# Minibinder design against cytidine deaminase from unclassified Cryomorphaceae

Target sequence: MNIQVPIEVVERSELSARQRELLEQAIGALDHAHAPYSGFRVAAAARLANGQIVTGTNQENASYPVGICAERVALSAVNSIAPGARILEMVVTYRPSSGPGHTPLAPCGMCRQALVEQHVRQKDALGLMLAAESGPVWLVGNASDLLPLAFTPSDLD

Starting binder sequence: GKEKELRRKKRYLKHKLFFIFQFFQSQLFLIEKNKKKLSKEKYERKKISAEYTFEEDLIQYKIIAKLILKDF

The structures and binding outcomes described here were all predicted by computation, and none was measured.

## Contacts at target Ala106, Gly109, Tyr37 and Asp155

The starting binder served as the first template, the best design so far against which each mutant was compared. The first mutant had glutamate in place of Gln60, a residue on the binder's second helix that lay against target Ala106 and hydrogen-bonded to its backbone. Predicted affinity fell, and the template was kept. The glutamate still touched Ala106, but the hydrogen bond was gone. A glutamine amide can donate a hydrogen bond to a backbone carbonyl and a charged carboxylate cannot, which may explain the loss.

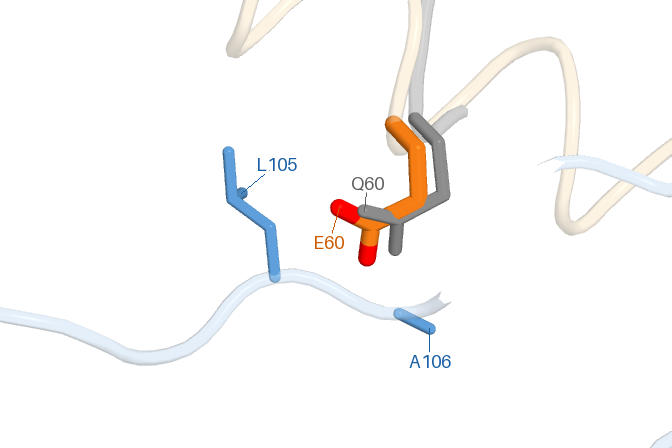
Glutamate (orange) in place of binder Gln60 (gray), with target Leu105 and Ala106 in blue. Dashes in these pictures mark polar contacts in a single prediction; the description keeps to bonds found in a majority of the models.

The next mutant combined isoleucine in place of Arg8 with histidine in place of Lys46. Arg8, on the binder's first helix, had rested on target Tyr37, while Lys46, on the second, had formed a salt bridge with target Asp155. The calculation favored the pair, and this mutant became the template. Ile8 kept the contact with Tyr37. His46 hydrogen-bonded to both Asp155 and the backbone of target Leu149, and its ring lay against target Phe151 and Asp155. Elsewhere, binder Asn34 reached Phe151, binder Leu38 reached Asp155 and binder Glu56 settled against target Arg112, while binder Phe23 lost touch with target Gln113. A ring that can also hydrogen-bond plausibly suited this partly aromatic, partly polar patch, but the gain could not be assigned to either edit alone.

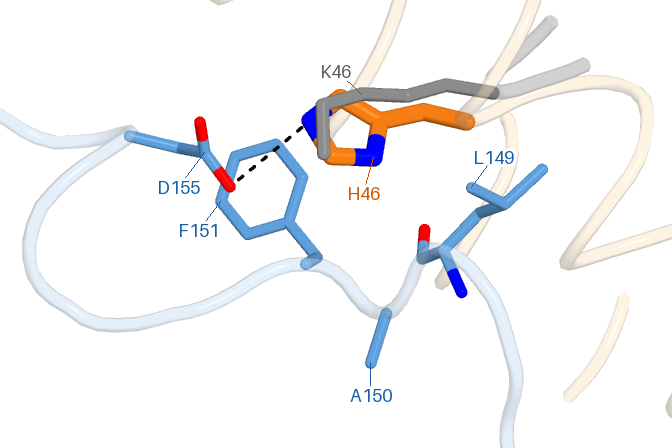
Histidine in place of binder Lys46, with target Leu149, Ala150, Phe151 and Asp155.

Tyrosine was then tried in place of Asp57, which sat on the second helix, touching target Cys108 and hydrogen-bonding to the backbone of target Gly109. Predicted affinity fell sharply, so the edit was dropped. The ring spread over target Cys108, Gly109 and Met110 without making the hydrogen bond. Farther along, binder Ser49 gained a bond to the backbone of target Leu149 and binder His46 lost its own, while binder Asn34 and Leu38 came away from the target. Aspartate is well suited to accepting a hydrogen bond from a backbone NH at the start of a helix, where Gly109 lay. The bulky ring probably removed that anchor and shifted the binder as well.

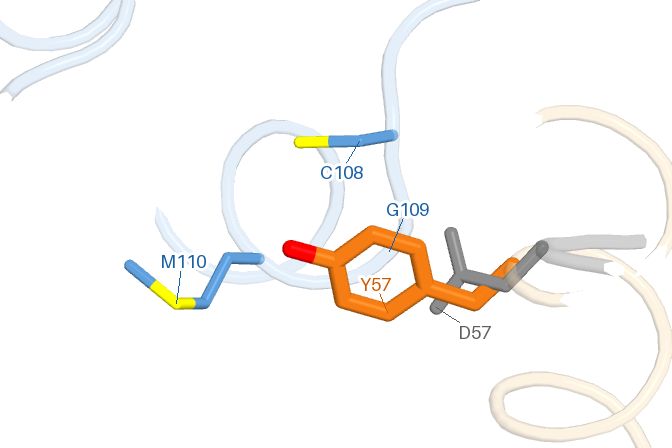
Tyrosine in place of binder Asp57, with target Cys108, Gly109 and Met110.

Another mutant had asparagine in place of Gln60, the binder residue that touched target Ala106 and bonded to its backbone. This edit was favored by the calculation and was carried forward. Asn60 kept the hydrogen bond, though it no longer lay against Ala106. Binder Lys37 gained a bond to the backbone of target Leu156, and binder Ile64 lost contact with target Leu105. Together with the glutamate result, this suggested that the site preferred a neutral amide, and that the shorter one may have made the bond with less flexibility to give up.

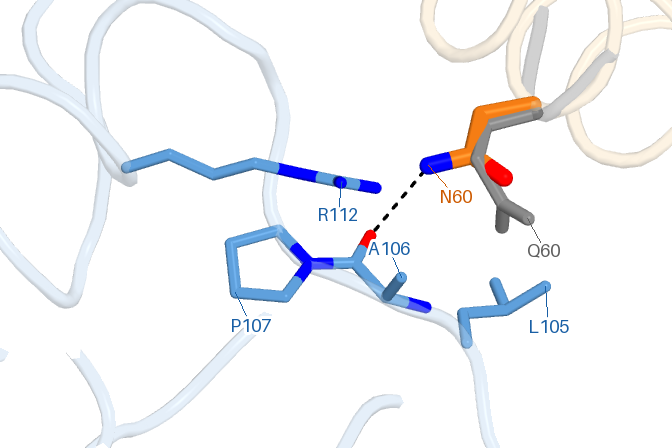
Asparagine in place of binder Gln60, with target Leu105, Ala106, Pro107 and Arg112.

## The second helix along target Gly109 and Leu147 to Leu149

Binder Thr53, midway along the second helix, nestled against target Gly109 and Leu147. With phenylalanine in place of Thr53, predicted affinity dropped, and the template stayed as it was. The ring left Gly109 and reached target Arg112, Leu146, Leu147 and Pro148. At the same time, binder Glu56 lost its contact and salt bridge with Arg112. The larger side chain seemed to have won its new contacts at the expense of a neighbor's charge pair.

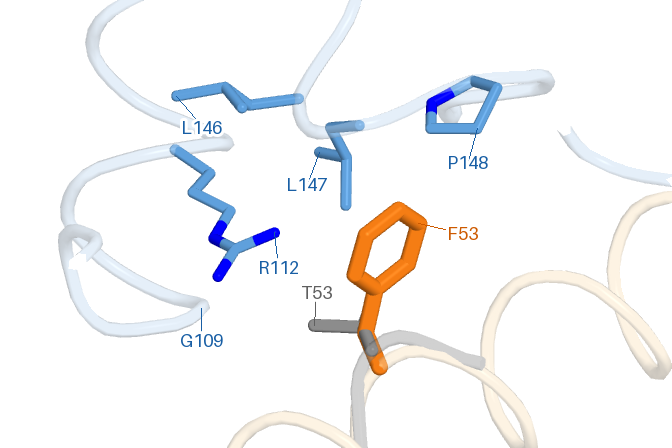
Phenylalanine in place of binder Thr53, with target Gly109, Arg112, Leu146, Leu147 and Pro148.

Tryptophan in place of Thr53 put a still larger ring at the same spot beside target Gly109 and Leu147. The calculation disfavored it too, and it was not kept. The indole touched both of those residues along with target Met110 and Gln113, and this time the Glu56 salt bridge survived. A broken salt bridge therefore could not account for both results. More likely, the space suited a small side chain, and either ring crowded it.

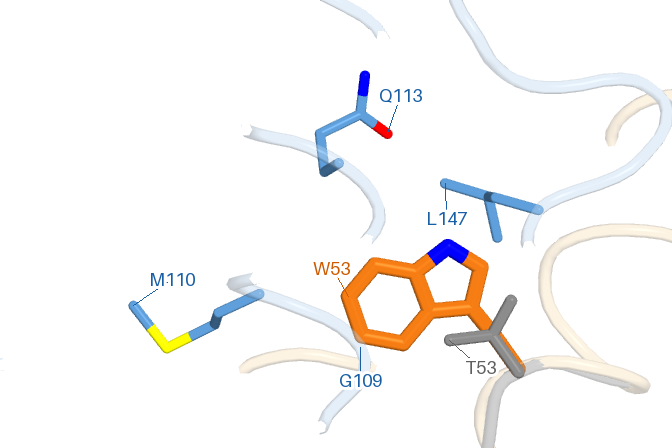
Tryptophan in place of binder Thr53, with target Gly109, Met110, Gln113 and Leu147.

Near the start of the second helix, glutamine was introduced in place of Arg45, which had leaned on target Leu149. Predicted affinity rose, making this mutant the new template. Gln45 held the same contact, and binder Ile48 now touched Leu149 as well. The arginine had made no salt bridge with the target, so a shorter, uncharged side chain gave up little and may have let the helix sit more closely on the leucine.

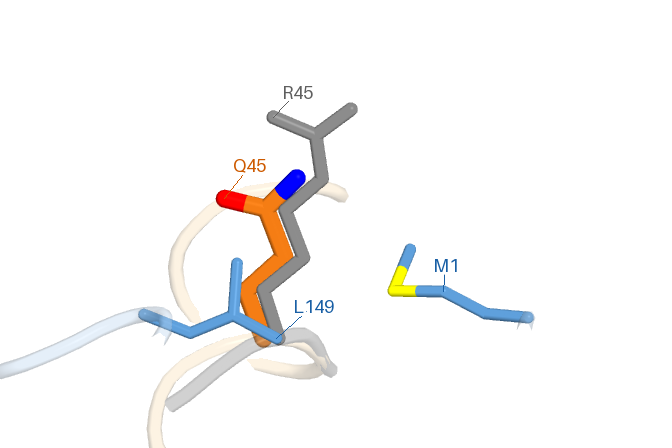
Glutamine in place of binder Arg45, with target Met1 and Leu149.

The following mutant carried phenylalanine in place of Asp57, whose contact in this template was its hydrogen bond to the backbone of target Gly109. It was strongly disfavored by the calculation and was discarded. No reliable bound arrangement emerged, so its contacts could not be described. As with tyrosine, the likely cause was a large ring where a small hydrogen-bond acceptor had met the target's backbone.

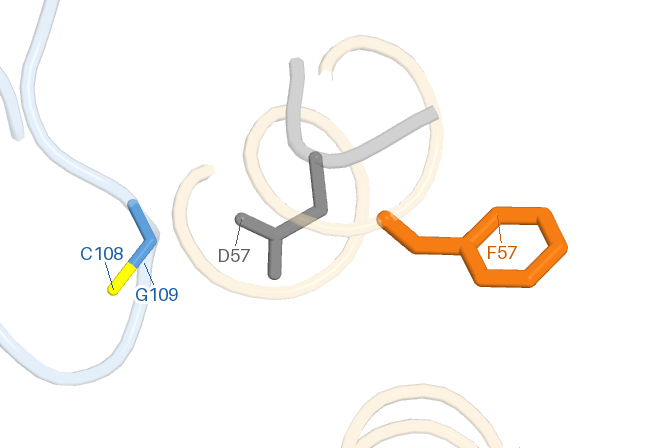
Phenylalanine in place of binder Asp57, with the mutant laid onto the template's pose beside target Cys108 and Gly109.

## Surfaces around target Met110, Phe40 and Tyr64

On the binder's first helix, Phe23 covered target Gly109 and Met110. Leucine in place of Phe23 lowered predicted affinity and was not adopted. The leucine reached only Met110, although binder Arg11 gained a hydrogen bond to target Tyr64 and binder Ile48 picked up target Met1. Glycine leaves the backbone exposed, and a flat ring probably covered that surface better than a smaller, branched side chain did.

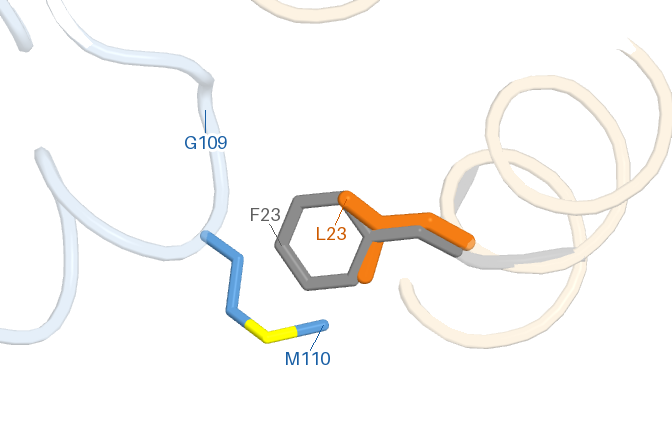
Leucine in place of binder Phe23, with target Gly109 and Met110.

At the far end of the second helix, glutamine went in place of Ile68, which had rested on target Ser38 and Phe40. The calculation disfavored this mutant, leaving the template unchanged. Gln68 touched the same residues, so the contacts alone did not explain the result. A polar amide may simply have been a poorer partner for the Phe40 ring than a hydrocarbon side chain.

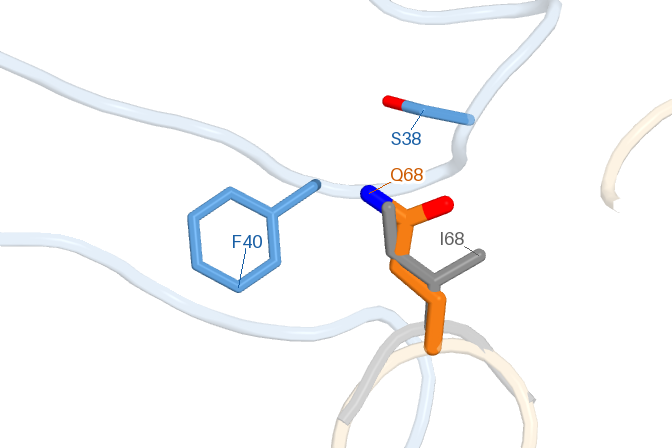
Glutamine in place of binder Ile68, with target Ser38 and Phe40.

One mutant paired leucine in place of Phe23 with glutamate in place of Gln45. In the template, these binder residues touched target Gly109 and Met110, and target Leu149, respectively. Predicted affinity fell steeply, and neither edit was retained. Both new side chains kept those partners, while binder Ile48 gained target Met1 and binder Leu38 lost target Asp155. Leucine alone had cost less, so the glutamate probably added to the penalty, perhaps by placing a negative charge beside nonpolar Leu149. It was not tested by itself, however. Because Leu23 did reach Gly109 here, the quality of its fit seemed to matter more than whether it touched.

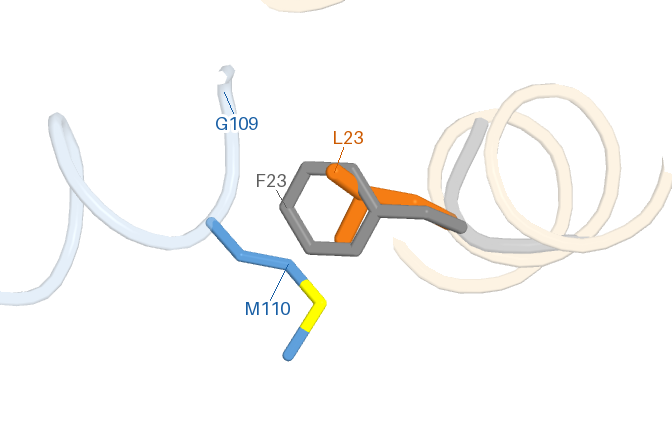
Leucine in place of binder Phe23, with target Gly109 and Met110.

Methionine was next put in place of Arg11, a first-helix residue lying against target Tyr64. Predicted affinity was essentially unchanged, and the template kept its arginine. Met11 lay against the same ring, and binder Lys9 gained a hydrogen bond to the backbone of target Ser38. The contact apparently relied on a long side chain more than on a positive charge.

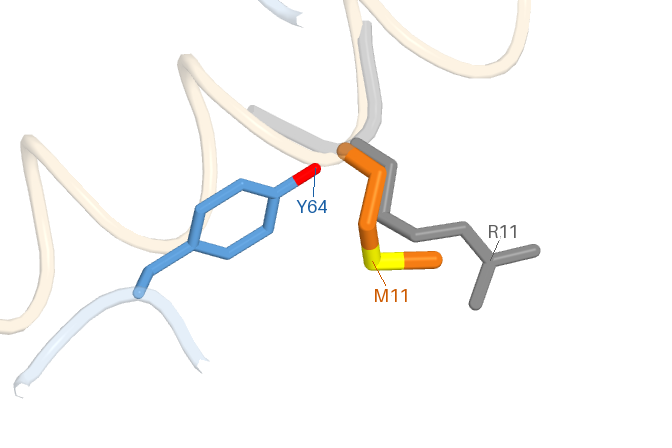
Methionine in place of binder Arg11, with target Tyr64.

## The target's C-terminal stretch and Phe40

In the loop joining the binder's helices, Leu38 touched target Asp155. Glycine in place of Leu38 was disfavored by the calculation and was set aside. The glycine made no lasting contact with the target, and new contacts from binder Phe19 to target Tyr64 and from binder Gln45 to target Met1 did not compensate. Removing the side chain gave up packing and may also have loosened the turn between the helices.

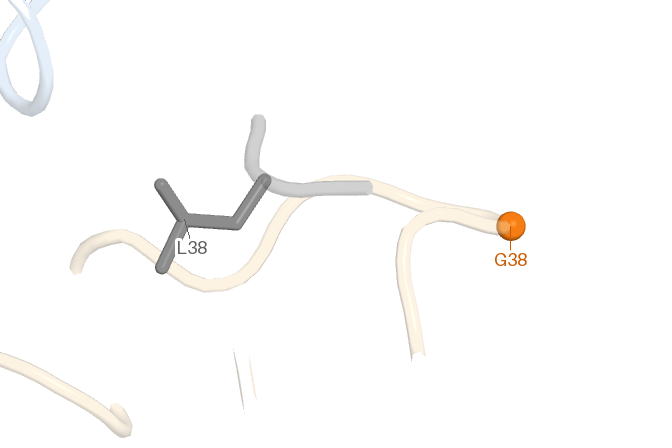
Glycine in place of binder Leu38, with the template laid onto the mutant's pose and no target residue near enough to be drawn.

Leucine was tried in place of Ile64, which sat on the second helix against target Phe40. The calculation had no real preference between them, so the isoleucine stayed. Leu64 kept the Phe40 contact, and binder Ile48 gained one with target Met1. The ring appeared to accept either branching pattern in a hydrophobic side chain of this size.

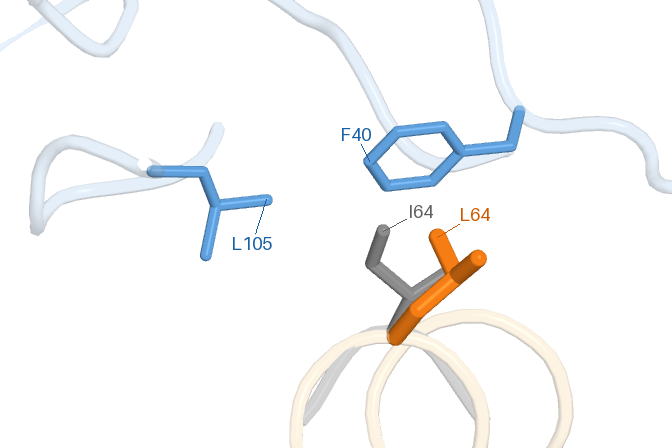
Leucine in place of binder Ile64, with target Phe40 and Leu105.

Another edit put threonine in place of His46, the binder residue that lay against target Phe151 and Asp155 and hydrogen-bonded to Asp155 and the Leu149 backbone. Predicted affinity declined, and the histidine was retained. Thr46 touched only Phe151. Binder Ile48 also lost target Leu149, although binder Lys42 gained a bond to the backbone of target Ala150. Threonine was probably too short to span the histidine's polar partners. This supported a real role for His46, without showing how much of the earlier paired gain it had supplied.

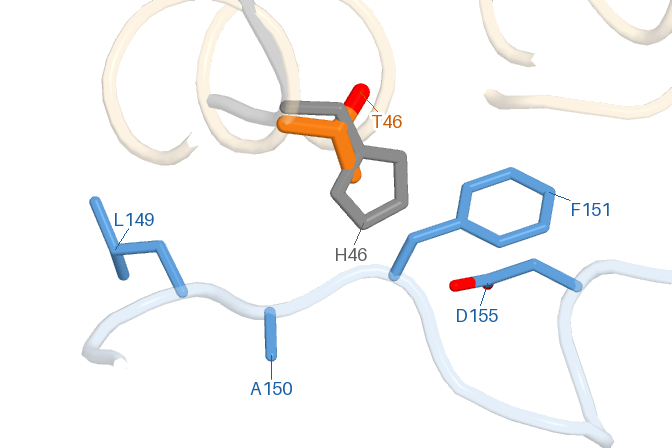
Threonine in place of binder His46, with target Leu149, Ala150, Phe151 and Asp155.

Lysine in place of Gln45 was then combined with lysine in place of Glu51, both on the second helix. Gln45 had touched target Leu149, whereas Glu51 had no consistent contact with the target. The pair was disfavored by the calculation and went no further. Lys45 touched target Met1 as well as Leu149, and Lys51 stayed clear of the interface. The result fitted a preference for an uncharged residue at binder position 45, but the charge reversal at 51 could also have contributed.

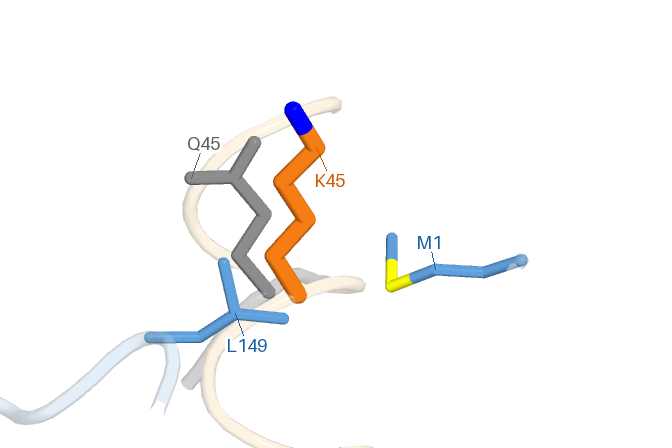
Lysine in place of binder Gln45, with target Met1 and Leu149.

At the end of the binder's first helix, Lys37 hydrogen-bonded to the backbone of target Leu156. Histidine in place of Lys37 left predicted affinity about where it was, and the edit was not carried forward. His37 lost that bond and rested against target Asp157 instead. The target's terminal residues were probably flexible enough that one contact could stand in for the other.

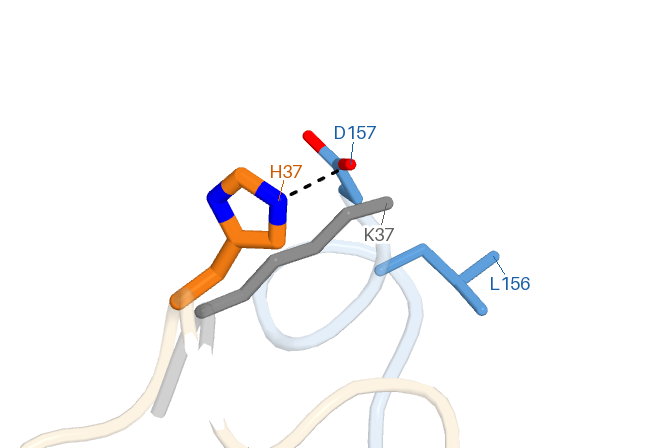
Histidine in place of binder Lys37, with target Leu156 and Asp157.

Threonine was also tried in place of Ile64, the binder residue against target Phe40. Predicted affinity plunged, and the template stood. The calculation could not place this mutant on the target with confidence, so there were no new contacts to examine. Since leucine had been tolerated, the likely problem was that threonine was too small and polar to cover Phe40.

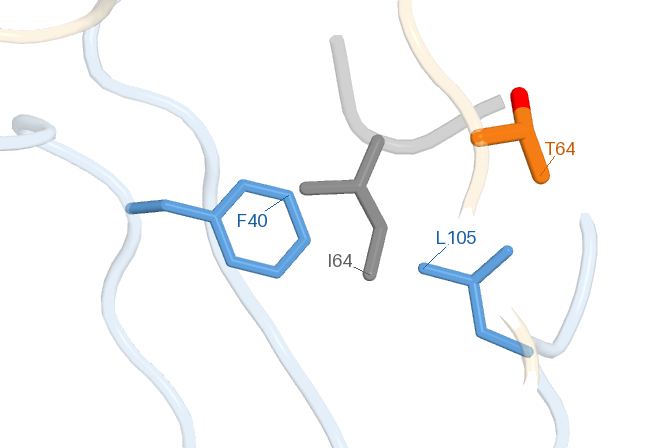
Threonine in place of binder Ile64, with the mutant laid onto the template's pose beside target Phe40 and Leu105.

## What the target wants from a binder

The best design overall carried isoleucine in place of Arg8, glutamine in place of Arg45, histidine in place of Lys46 and asparagine in place of Gln60. The calculation favored it by a wide margin over the starting binder and modelled its interface with confidence.

Final binder sequence: GKEKELRIKKRYLKHKLFFIFQFFQSQLFLIEKNKKKLSKEKYEQHKISAEYTFEEDLINYKIIAKLILKDF

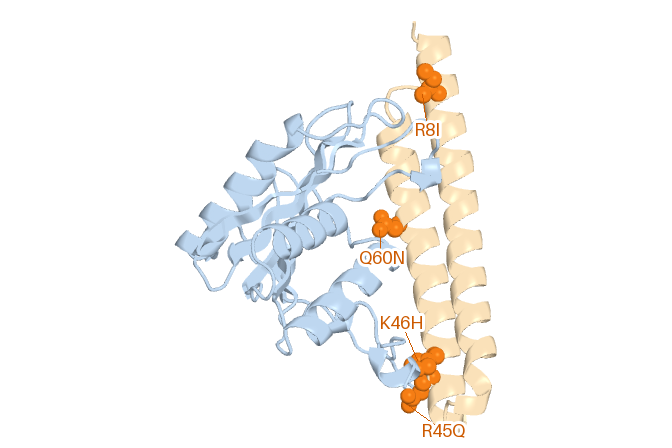
The final complex, with the target in pale blue, the binder in pale orange and the side chains that differ from the start as orange spheres.

The predictions favored compact polar side chains where the binder's second helix met the target's backbone: Asp57 at target Gly109 and a neutral amide, preferably Asn60, at target Ala106. Nearby, they favored the small binder Thr53, with binder Glu56 paired to target Arg112. Along the target's C-terminal stretch, they preferred uncharged Gln45 beside target Leu149, His46 bridging target Leu149, Phe151 and Asp155, and Leu38 in the binder's loop.

Hydrophobic side chains were favored elsewhere, with binder Phe23 over target Gly109 and Met110, and with isoleucine or leucine at binder position 64 and Ile68 against target Phe40. Binder positions 11 and 37 tolerated the substitutions tried. Binder Tyr12, Ser49, Tyr52 and Leu67 also contributed to the modelled interface but were never varied.

The calculations argued most strongly against aromatic rings at binder position 57 and a small polar residue at 64. They also disfavored large rings at 53, glutamate at 60, glutamine at 68, smaller side chains at 23, 38 and 46 and, less certainly, a charge at 45. Touching more of the target did not raise predicted affinity when it cost a backbone hydrogen bond or appeared to crowd the fit.